Student: The target is POP5, a ribonuclease P/MRP subunit from elapid snakes: MVRFRNRYFLCEIISEDPRCRQFIEERIVHSAVKNAVARIHGDFGAACCSNAFSVKYLNAYTRVVLFCCRKDFYRLLWSSLPFITQLENRSQHCSCSFNTLHVGGKLSLTRVCILIGHRERVTRKRTKQISLWESDIIEQEEKNSKGHK

The starting antibody Fv is: VH: DVQLQESGPSLVKPSQTLSLTCSVTGDSIDSGSWSWIRKFPGNRLEYMGYVDLIDYTYYNPSLKSRISITRDTSKNQYYLDLNSVTTEDTATYYCANLEKSYWGQGTLVTVSA VL: DIVLTQSPATLSVTPGNSVSLSCRASQSIGFDLHWYQQKSHESPRLLIKYATTLASGIPSRFSGSGSGTDFTLSINSVETEDFGMYFCQQSYSMPLTFGGGTKLEIK

Predicted starting complex, target first:
Amino acid sequence: MVRFRNRYFLCEIISEDPRCRQFIEERIVHSAVKNAVARIHGDFGAACCSNAFSVKYLNAYTRVVLFCCRKDFYRLLWSSLPFITQLENRSQHCSCSFNTLHVGGKLSLTRVCILIGHRERVTRKRTKQISLWESDIIEQEEKNSKGHK
Amino acid sequence: DVQLQESGPSLVKPSQTLSLTCSVTGDSIDSGSWSWIRKFPGNRLEYMGYVDLIDYTYYNPSLKSRISITRDTSKNQYYLDLNSVTTEDTATYYCANLEKSYWGQGTLVTVSA
Amino acid sequence: DIVLTQSPATLSVTPGNSVSLSCRASQSIGFDLHWYQQKSHESPRLLIKYATTLASGIPSRFSGSGSGTDFTLSINSVETEDFGMYFCQQSYSMPLTFGGGTKLEIK
């Protein structure tokens, strides 16, 4: 049995572009991350990223993405995420940003389900107490993502 | 090639639980979101919900607390349970992955006494 | 819930002619609109994704246009294999919803 040491990145893709959801697919998102790593860390970073990270989960409805990355390369990936400003498909592009919700060696299903479920309840217009709770979560996530300025 | 196949009873009595299985071959349910969709007599389609790789679920509010979608990754299957059925639940039920454009062939379930 | 209204309900056409099918959303959904074909006793087949993008393996005589609330599926030079039901589906917000369908039949 082989034991791999991995880091998981739970991210939300944020965009005001009405076309954005059509760009949220595995190939496009993987390329965006790889290109950002190459821009920030050069060809060495891009080569490491090609062999060391994968898109494990992607949901275009919730705009949530899960990356799995080897522990040895996770700092390269994490430092590059804030520099993703668009998704590209052929000659078209969509402005966006990646908001990192969680990074860890294992994924807490309860915490992730709460974050995803909270956003789904808001879209169903059950908002009073939940919107106050959601504001606290969003503020906390914004502080985390701004740590790379 | 990827195939999705629905299985389960074709006749269910009112007040019972409708239970269906989607068997997936050619791809793994450990990635993506796996949905149930039904088509009523008269060609009206209704999205019922999904389960994803972290067992997060979404259920259509129209089904309220009657619906449960679960999965078993060791069998590469996912399931629909619909409680307290009535004749209004008579429909053709499809399993699907909409992001990958996978659809099962559909199974007709009739709810009658 | 977002309501999708398809028109006409039935469209009769002679093979070789071109047709347009309409789908209107009750609110703006950007480009999050998809078109499906469903023939008798078959599962739905994706034709157009995100309003304008032709799905893999779909003939180029199919095309989609529109954004916001008004969307059109066009079939240039209808072939006999094209007869059947056509549905639009939105993915802008949950629950996902479908239009009532347009039946394309031989004239």
């Amino acid at each position: 049995m082989v034991r791999f040491r991995n880091r998981y990145f739970l991210c939300e893709i944020i965009s005001e572009d009405p076309r954005c959801r059509q760009f949220i697919e595995e190939r496009i998102v993987h390329s965006a991350v790889k290109n950002a790593v190459a821009r920030i860390h050069g060809d060495f970073g891009a080569a490491c990223c090609s062999n060391a990270f994968s898109v494990k989960y992607l949901n275009a409805y919730t705009r949530v993405v899960l990356f799995c990355c080897r522990k040895d390369f996770y700092r390269l990936l994490w430092s590059s995420l804030p520099f993703i400003t668009q998704l590209e498909n052929r000659s078209q592009h969509c402005s966006c940003s990646f908001n990192t919700l969680h990074v860890g060696g294992k994924l807490s299903l309860t915490r992730v389900c709460i974050l995803i479920g909270h956003r789904e309840r808001v879209t169903r217009k059950r908002t009073k107490q939940i919107s106050l709770w959601e504001s606290d979560i969003i503020e906390q996530e914004e502080k985390n993502s701004k740590g790379h300025k | 090639d990827v195939q999705l196949q629905e299985s389960g009873p074709s006749l269910v009595k009112p007040s019972q639980t409708l239970s269906l299985t989607c068997s997936v071959t050619g791809d793994s349910i450990d990635s993506g979101s796996w949905s149930w969709i039904r088509k009523f007599p008269g060609n009206r389609l209704e999205y019922m919900g999904y389960v994803d790789l972290i067992d997060y679920t979404y259920y259509n509010p129209s089904l309220k607390s009657r619906i449960s979608i679960t999965r078993d990754t060791s069998k590469n299957q996912y399931y629909l349970d619909l409680n307290s059925v009535t004749t209004e639940d008579t429909a053709t039920y499809y399993c699907a992955n909409l992001e990958k454009s996978y659809w099962g062939q559909g199974t007709l379930v009739t709810v009658s006494a | 819930d977002i309501v999708l209204t398809q028109s006409p309900a039935t469209l009769s056409v002679t093979p070789g002619n071109s047709v347009s099918l309409s789908c209107r959303a009750s609110q703006s959904i950007g480009f999050d609109l998809h078109w499906y074909q469903q023939k008798s006793h078959e599962s739905p087949r994706l034709l157009i994704k995100y309003a304008t993008t032709l799905a893999s393996g779909i003939p180029s005589r199919f095309s989609g246009s529109g954004s916001g609330t008004d969307f059109t599926l066009s079939i240039n030079s209808v072939e006999t294999e094209d007869f059947g039901m056509y549905f639009c589906q939105q993915s802008y917000s949950m629950p996902l919803t479908f239009g009532g369908g347009t039946k394309l039949e031989i004239k």

Where do they meet?

Tutor: On the target's Tyr57 to Asn59 strand, the following loop with Tyr61, and helical patches around Arg21 and from Leu109 to Glu120. Every structure and binding verdict here is computed, not measured. Numbering is sequential along each chain; binder residues carry VH or VL, and unlabelled residues are the target's.

Student: Each round builds on the best design so far. First, VH Ser33 to Pro in CDR-H1: tighter, looser or the same?

Tutor: Much tighter, by prediction, so we keep it. Serine has no stable contact, while proline's nonpolar ring rests against Tyr61, plausibly a good match for an aromatic face. The pose shifts too: VH Asp52 gains a hydrogen bond to Asn59, and VH Ile54 reaches Cys113.

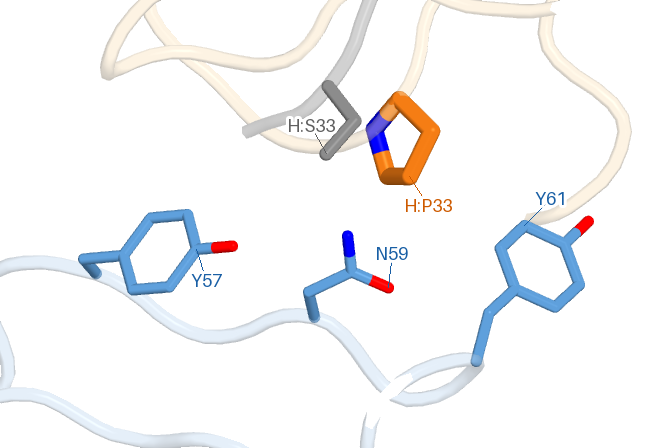
VH Ser33 to Pro beside Tyr57, Asn59 and Tyr61, with the old side chain gray, the new orange and the target blue. The close-ups each come from a single predicted structure, whose polar contacts are dashed; the description keeps to bonds found in a majority of the models.

Student: Is VH Pro33 to Ser with VH Tyr56 to Arg a stronger binder?

Tutor: No, it is predicted to be far weaker, with no reliable pose. It gives up the proline against Tyr61 and the CDR-H2 tyrosine against Cys113 and Ile116, where a charge may be unwelcome.

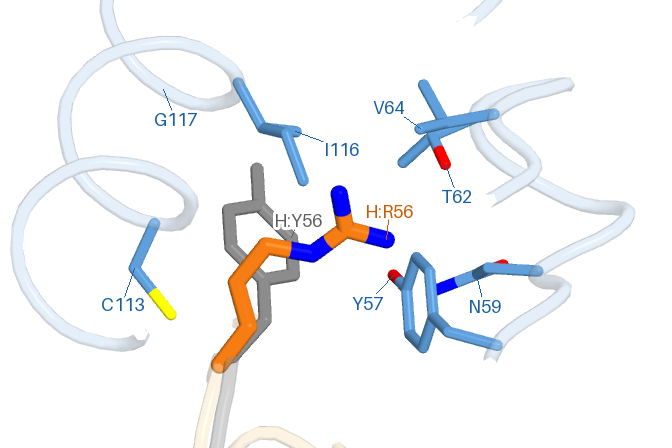
VH Tyr56 to Arg, overlaid on the earlier pose near Cys113, Ile116 and Gly117.

Student: Would VH Pro33 to Tyr with VH Ile54 to Val improve the binder?

Tutor: Probably not; the prediction is far worse, and the placement uncertain. Tyrosine may crowd the spot by Tyr61, or valine may underfill isoleucine's place against Tyr57, Leu109, Val112 and Cys113.

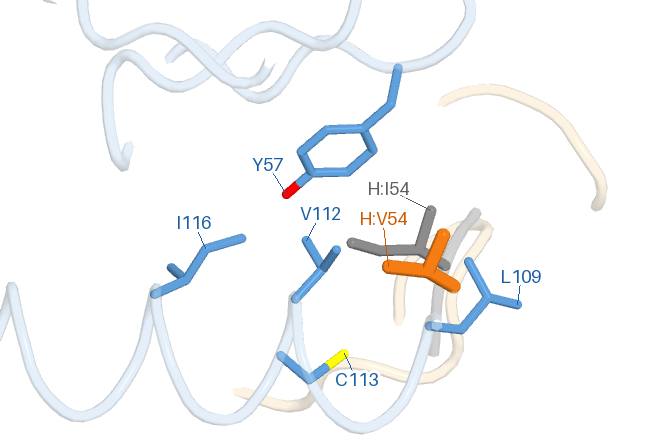
VH Ile54 to Val, overlaid on the earlier pose near Tyr57, Leu109 and Val112.

Student: Is VL Ser91 to Leu going to bind worse?

Tutor: Yes, much worse in the model, with no dependable pose. This CDR-L3 serine hydrogen-bonds to Arg21 through backbone. Leucine has the same backbone atoms, so I suspect its bulk.

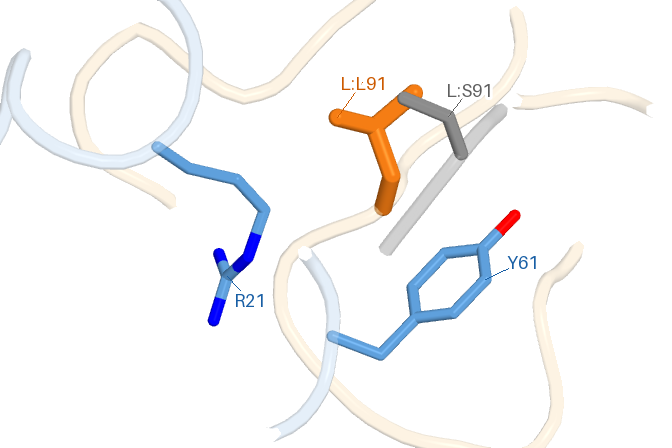
VL Ser91 to Leu near Arg21 and Tyr61.

Student: What's the likely effect of VH Asp52 to Leu with VH Leu98 to Ile?

Tutor: A large predicted loss, and no settled pose. The CDR-H2 aspartate hydrogen-bonds to Tyr57 and Asn59, which leucine's side chain cannot do. VH Leu98 only grazes Tyr61, so the aspartate is the likelier cause, though the pair leaves that unproven.

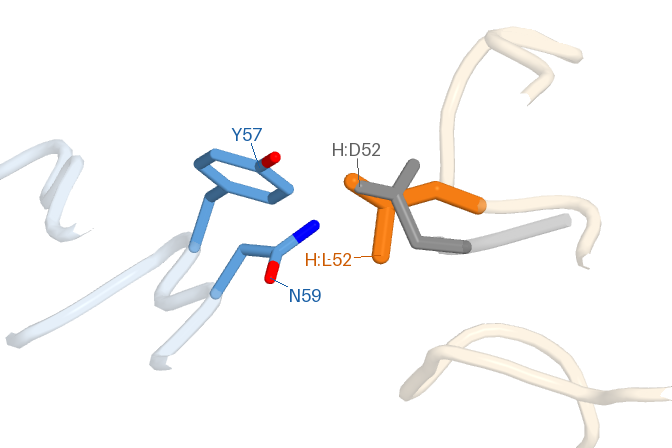
VH Asp52 to Leu, overlaid on the earlier pose near Tyr57 and Asn59.

Student: Is VH Tyr56 to Phe a gain or a loss?

Tutor: Seemingly a large loss, as computed. The ring still lies against Cys113 and Ile116 and adds Gly117, so the contacts don't explain it. The missing hydroxyl may matter, but no hydrogen bond shows why.

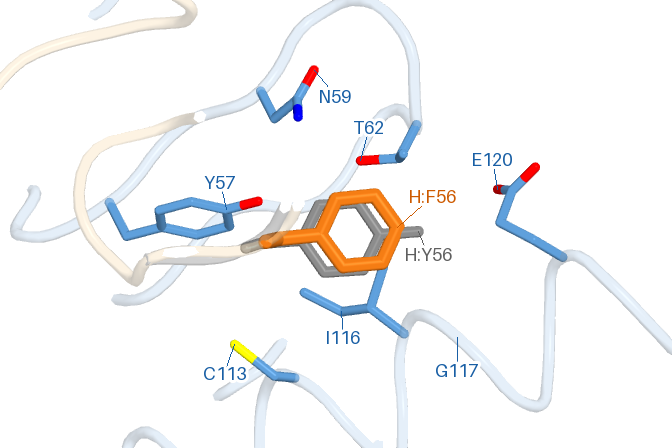
VH Tyr56 to Phe near Cys113, Ile116 and Gly117.

Student: Your verdict on VL Ser91 to Trp?

Tutor: Far looser, by prediction. As with leucine, no trustworthy pose emerges, which suggests little room for a big side chain beside the backbone bond to Arg21.

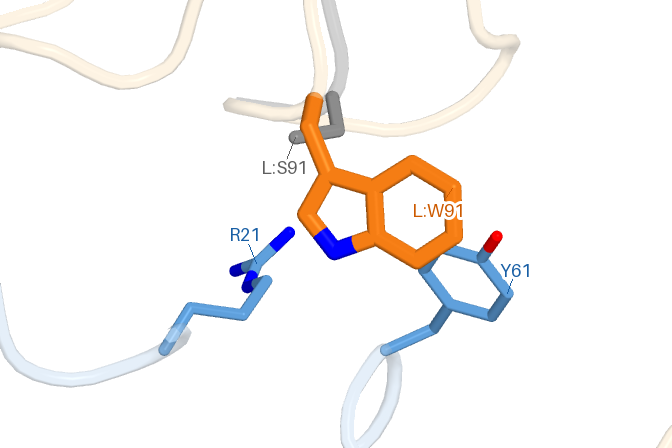
VL Ser91 to Trp, overlaid on the earlier pose near Arg21 and Tyr61.

Student: Does VH Leu53 to Gly give a stronger binder?

Tutor: Yes, it is predicted to be stronger, and it joins VH Pro33 in the best design so far. Leucine leans on Tyr57 and glycine hardly meets it, but VH Pro33 now also contacts Asn59. Perhaps less bulk or a freer backbone lets CDR-H2 settle better.

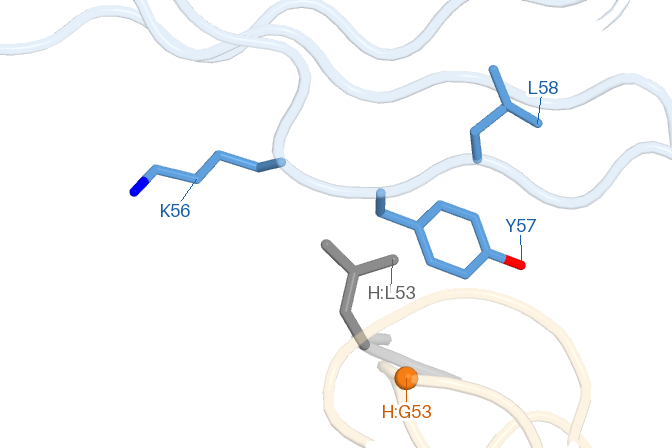
VH Leu53 to Gly near Lys56, Tyr57 and Leu58.

Student: Would VH Glu99 to Gln help?

Tutor: Probably not; predicted binding looks unchanged, so glutamate stays. It has no consistent contact at this stage, while neutral glutamine reaches from CDR-H3 to Ala60 and Tyr61. Extra contact need not bring a gain.

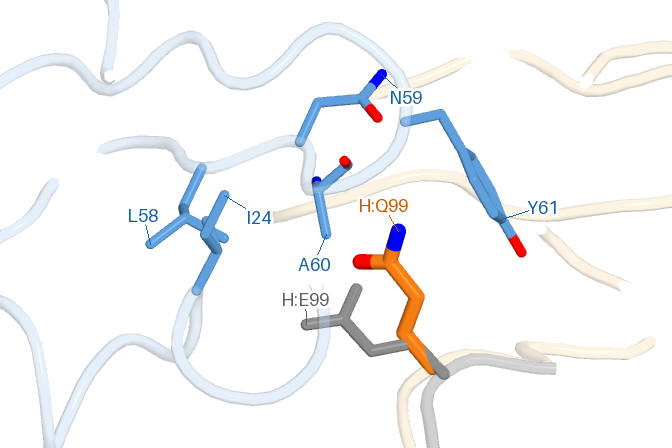
VH Glu99 to Gln near Ala60 and Tyr61.

Student: Will VH Ile54 to Gln bind worse?

Tutor: Yes, far worse by prediction, with no convincing pose. Isoleucine sits against Tyr57, Leu109 and Val112, a hydrophobic cluster that probably offers a polar amide little in return for shedding water.

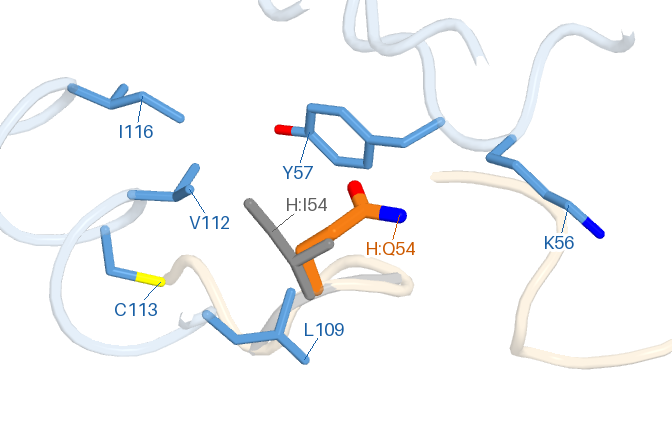
VH Ile54 to Gln, overlaid on the earlier pose near Tyr57, Leu109 and Val112.

Student: What should we expect from VL Gly30 to Arg with VL Tyr92 to Trp?

Tutor: A large loss in predicted binding. Glycine only brushes Pro18, and both new side chains press on it. However, VL Tyr92's backbone hydrogen bond to Arg21 goes, as does VL Tyr50's packing there. Either mutation could be disturbing the hold on that arginine.

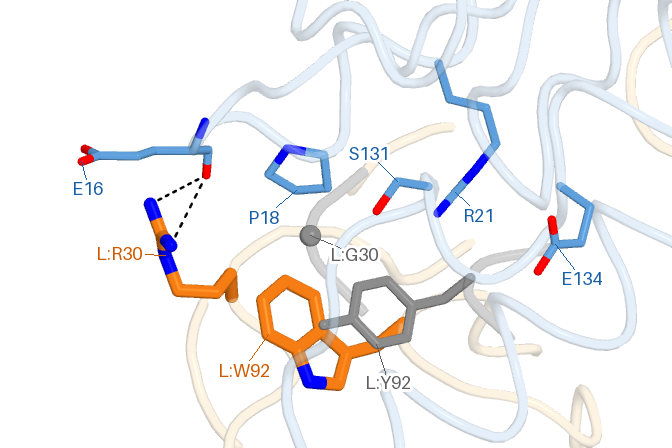
VL Gly30 to Arg and VL Tyr92 to Trp near Pro18 and Arg21.

Student: Gain or loss for VH Tyr50 to Trp?

Tutor: Seemingly a loss, in the model. This CDR-H2 tyrosine hydrogen-bonds to Asn59 and packs against Tyr61; tryptophan trades both for Thr62. VL Tyr92's backbone bond to Arg21 also disappears, so the larger ring may unsettle the wider interface.

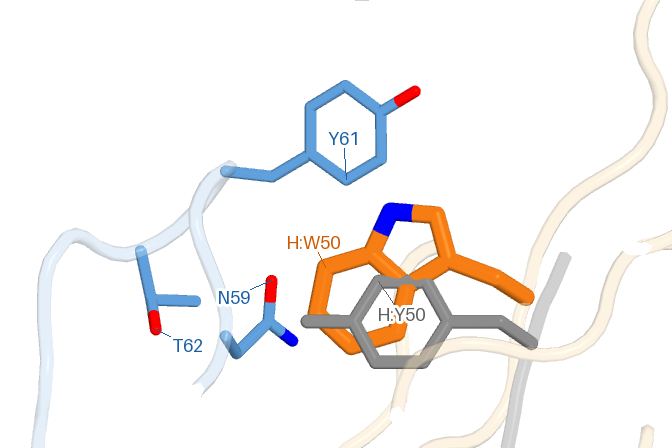
VH Tyr50 to Trp near Asn59, Tyr61 and Thr62.

Student: VH Tyr56 to Leu: tighter, looser or the same?

Tutor: Looser, the prediction says. Tyrosine covers Thr62, Cys113, Ile116 and Gly117, whereas leucine merely skims Tyr57. Lost coverage can't be the whole story at this position, since phenylalanine keeps its helix contacts and also loses.

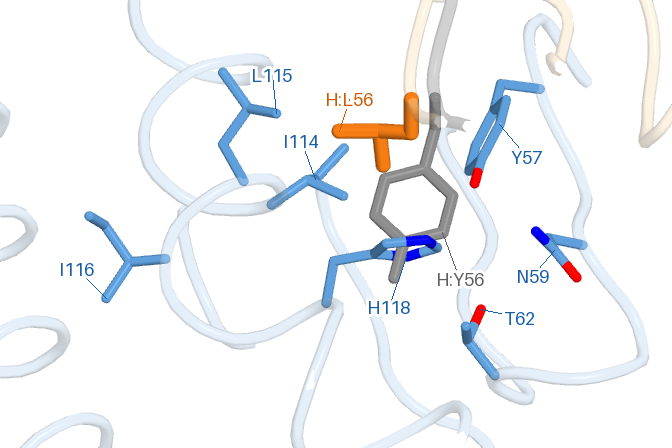
VH Tyr56 to Leu near Tyr57, Thr62 and Ile116.

Student: Is VH Asp30 to His with VL Ser28 to Ala stronger?

Tutor: No, it is expected to bind about as well, and we keep neither. The CDR-H1 aspartate only grazes Lys56; histidine makes no lasting contact, nor does either residue at the CDR-L1 position. VH Pro33 loses Asn59 at no evident cost.

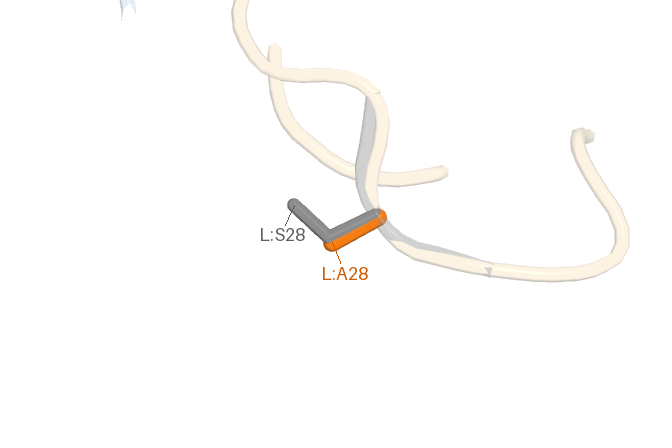
VL Ser28 to Ala, with the old binder overlaid on the new pose and no target residue close enough to draw.

Student: Would VL Tyr50 to Met make the binder better?

Tutor: Probably not; the model rates it worse. The CDR-L2 tyrosine lies against Arg21 and Gln22, and methionine retains only Gln22. A flat aromatic ring likely suits arginine's planar, charged end better.

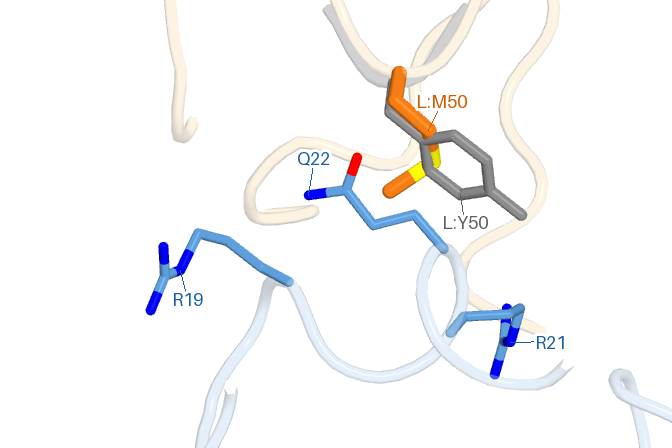
VL Tyr50 to Met near Arg19, Arg21 and Gln22.

Student: Is VH Asp30 to Ser with VH Ser101 to Gly going to bind worse?

Tutor: No, better by prediction, and both are kept. VH Asp30's faint contact with Lys56 goes, neither new residue steadily touches the target, and VH Pro33 loses Asn59. The contacts don't explain the gain, and neither mutation can be credited alone.

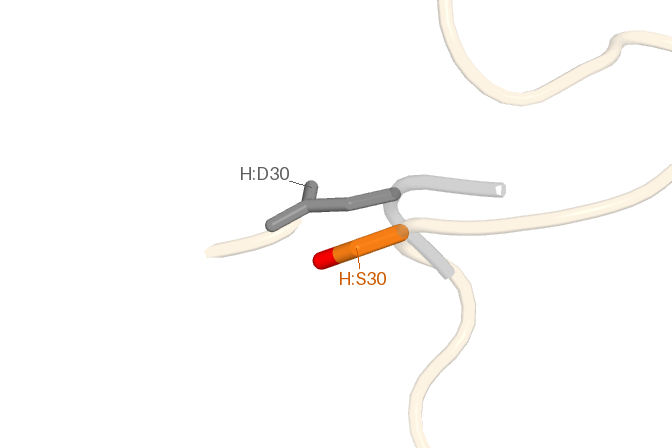
VH Asp30 to Ser, with no target residue close enough to draw.

Student: Which design is best overall?

Tutor: This last one, with VH Ser30, Pro33, Gly53 and Gly101 and an unchanged VL. It has a confidently modelled interface and far better predicted binding than the start: VH: DVQLQESGPSLVKPSQTLSLTCSVTGDSISSGPWSWIRKFPGNRLEYMGYVDGIDYTYYNPSLKSRISITRDTSKNQYYLDLNSVTTEDTATYYCANLEKGYWGQGTLVTVSA VL: DIVLTQSPATLSVTPGNSVSLSCRASQSIGFDLHWYQQKSHESPRLLIKYATTLASGIPSRFSGSGSGTDFTLSINSVETEDFGMYFCQQSYSMPLTFGGGTKLEIK

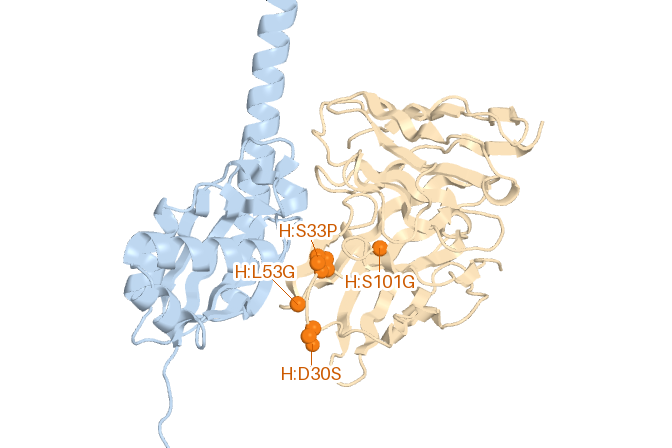
The final complex, with the target pale blue, the binder pale orange and side chains differing from the start as orange spheres.

Student: So what does this target want?

Tutor: The predictions favor nonpolar packing around Tyr61, from VH Pro33, VL Met94 and VL Leu96, with VH Tyr50 and VH Asp52 hydrogen-bonding to the neighboring strand. The hydrophobic helix face suits VH Ile54 and specifically tyrosine at VH 56, while VH 53 does better as glycine than leucine. Around Arg21, they favor VL Asp32's salt bridge, VL Tyr50's ring and the backbone bonds of VL Ser91 and VL Tyr92, with VL Phe31 against Pro18 and Arg19. They disfavor bulk at VL 91, tryptophan at VH 50, a polar amide at VH 54, and new contacts that cost the hold on Arg21.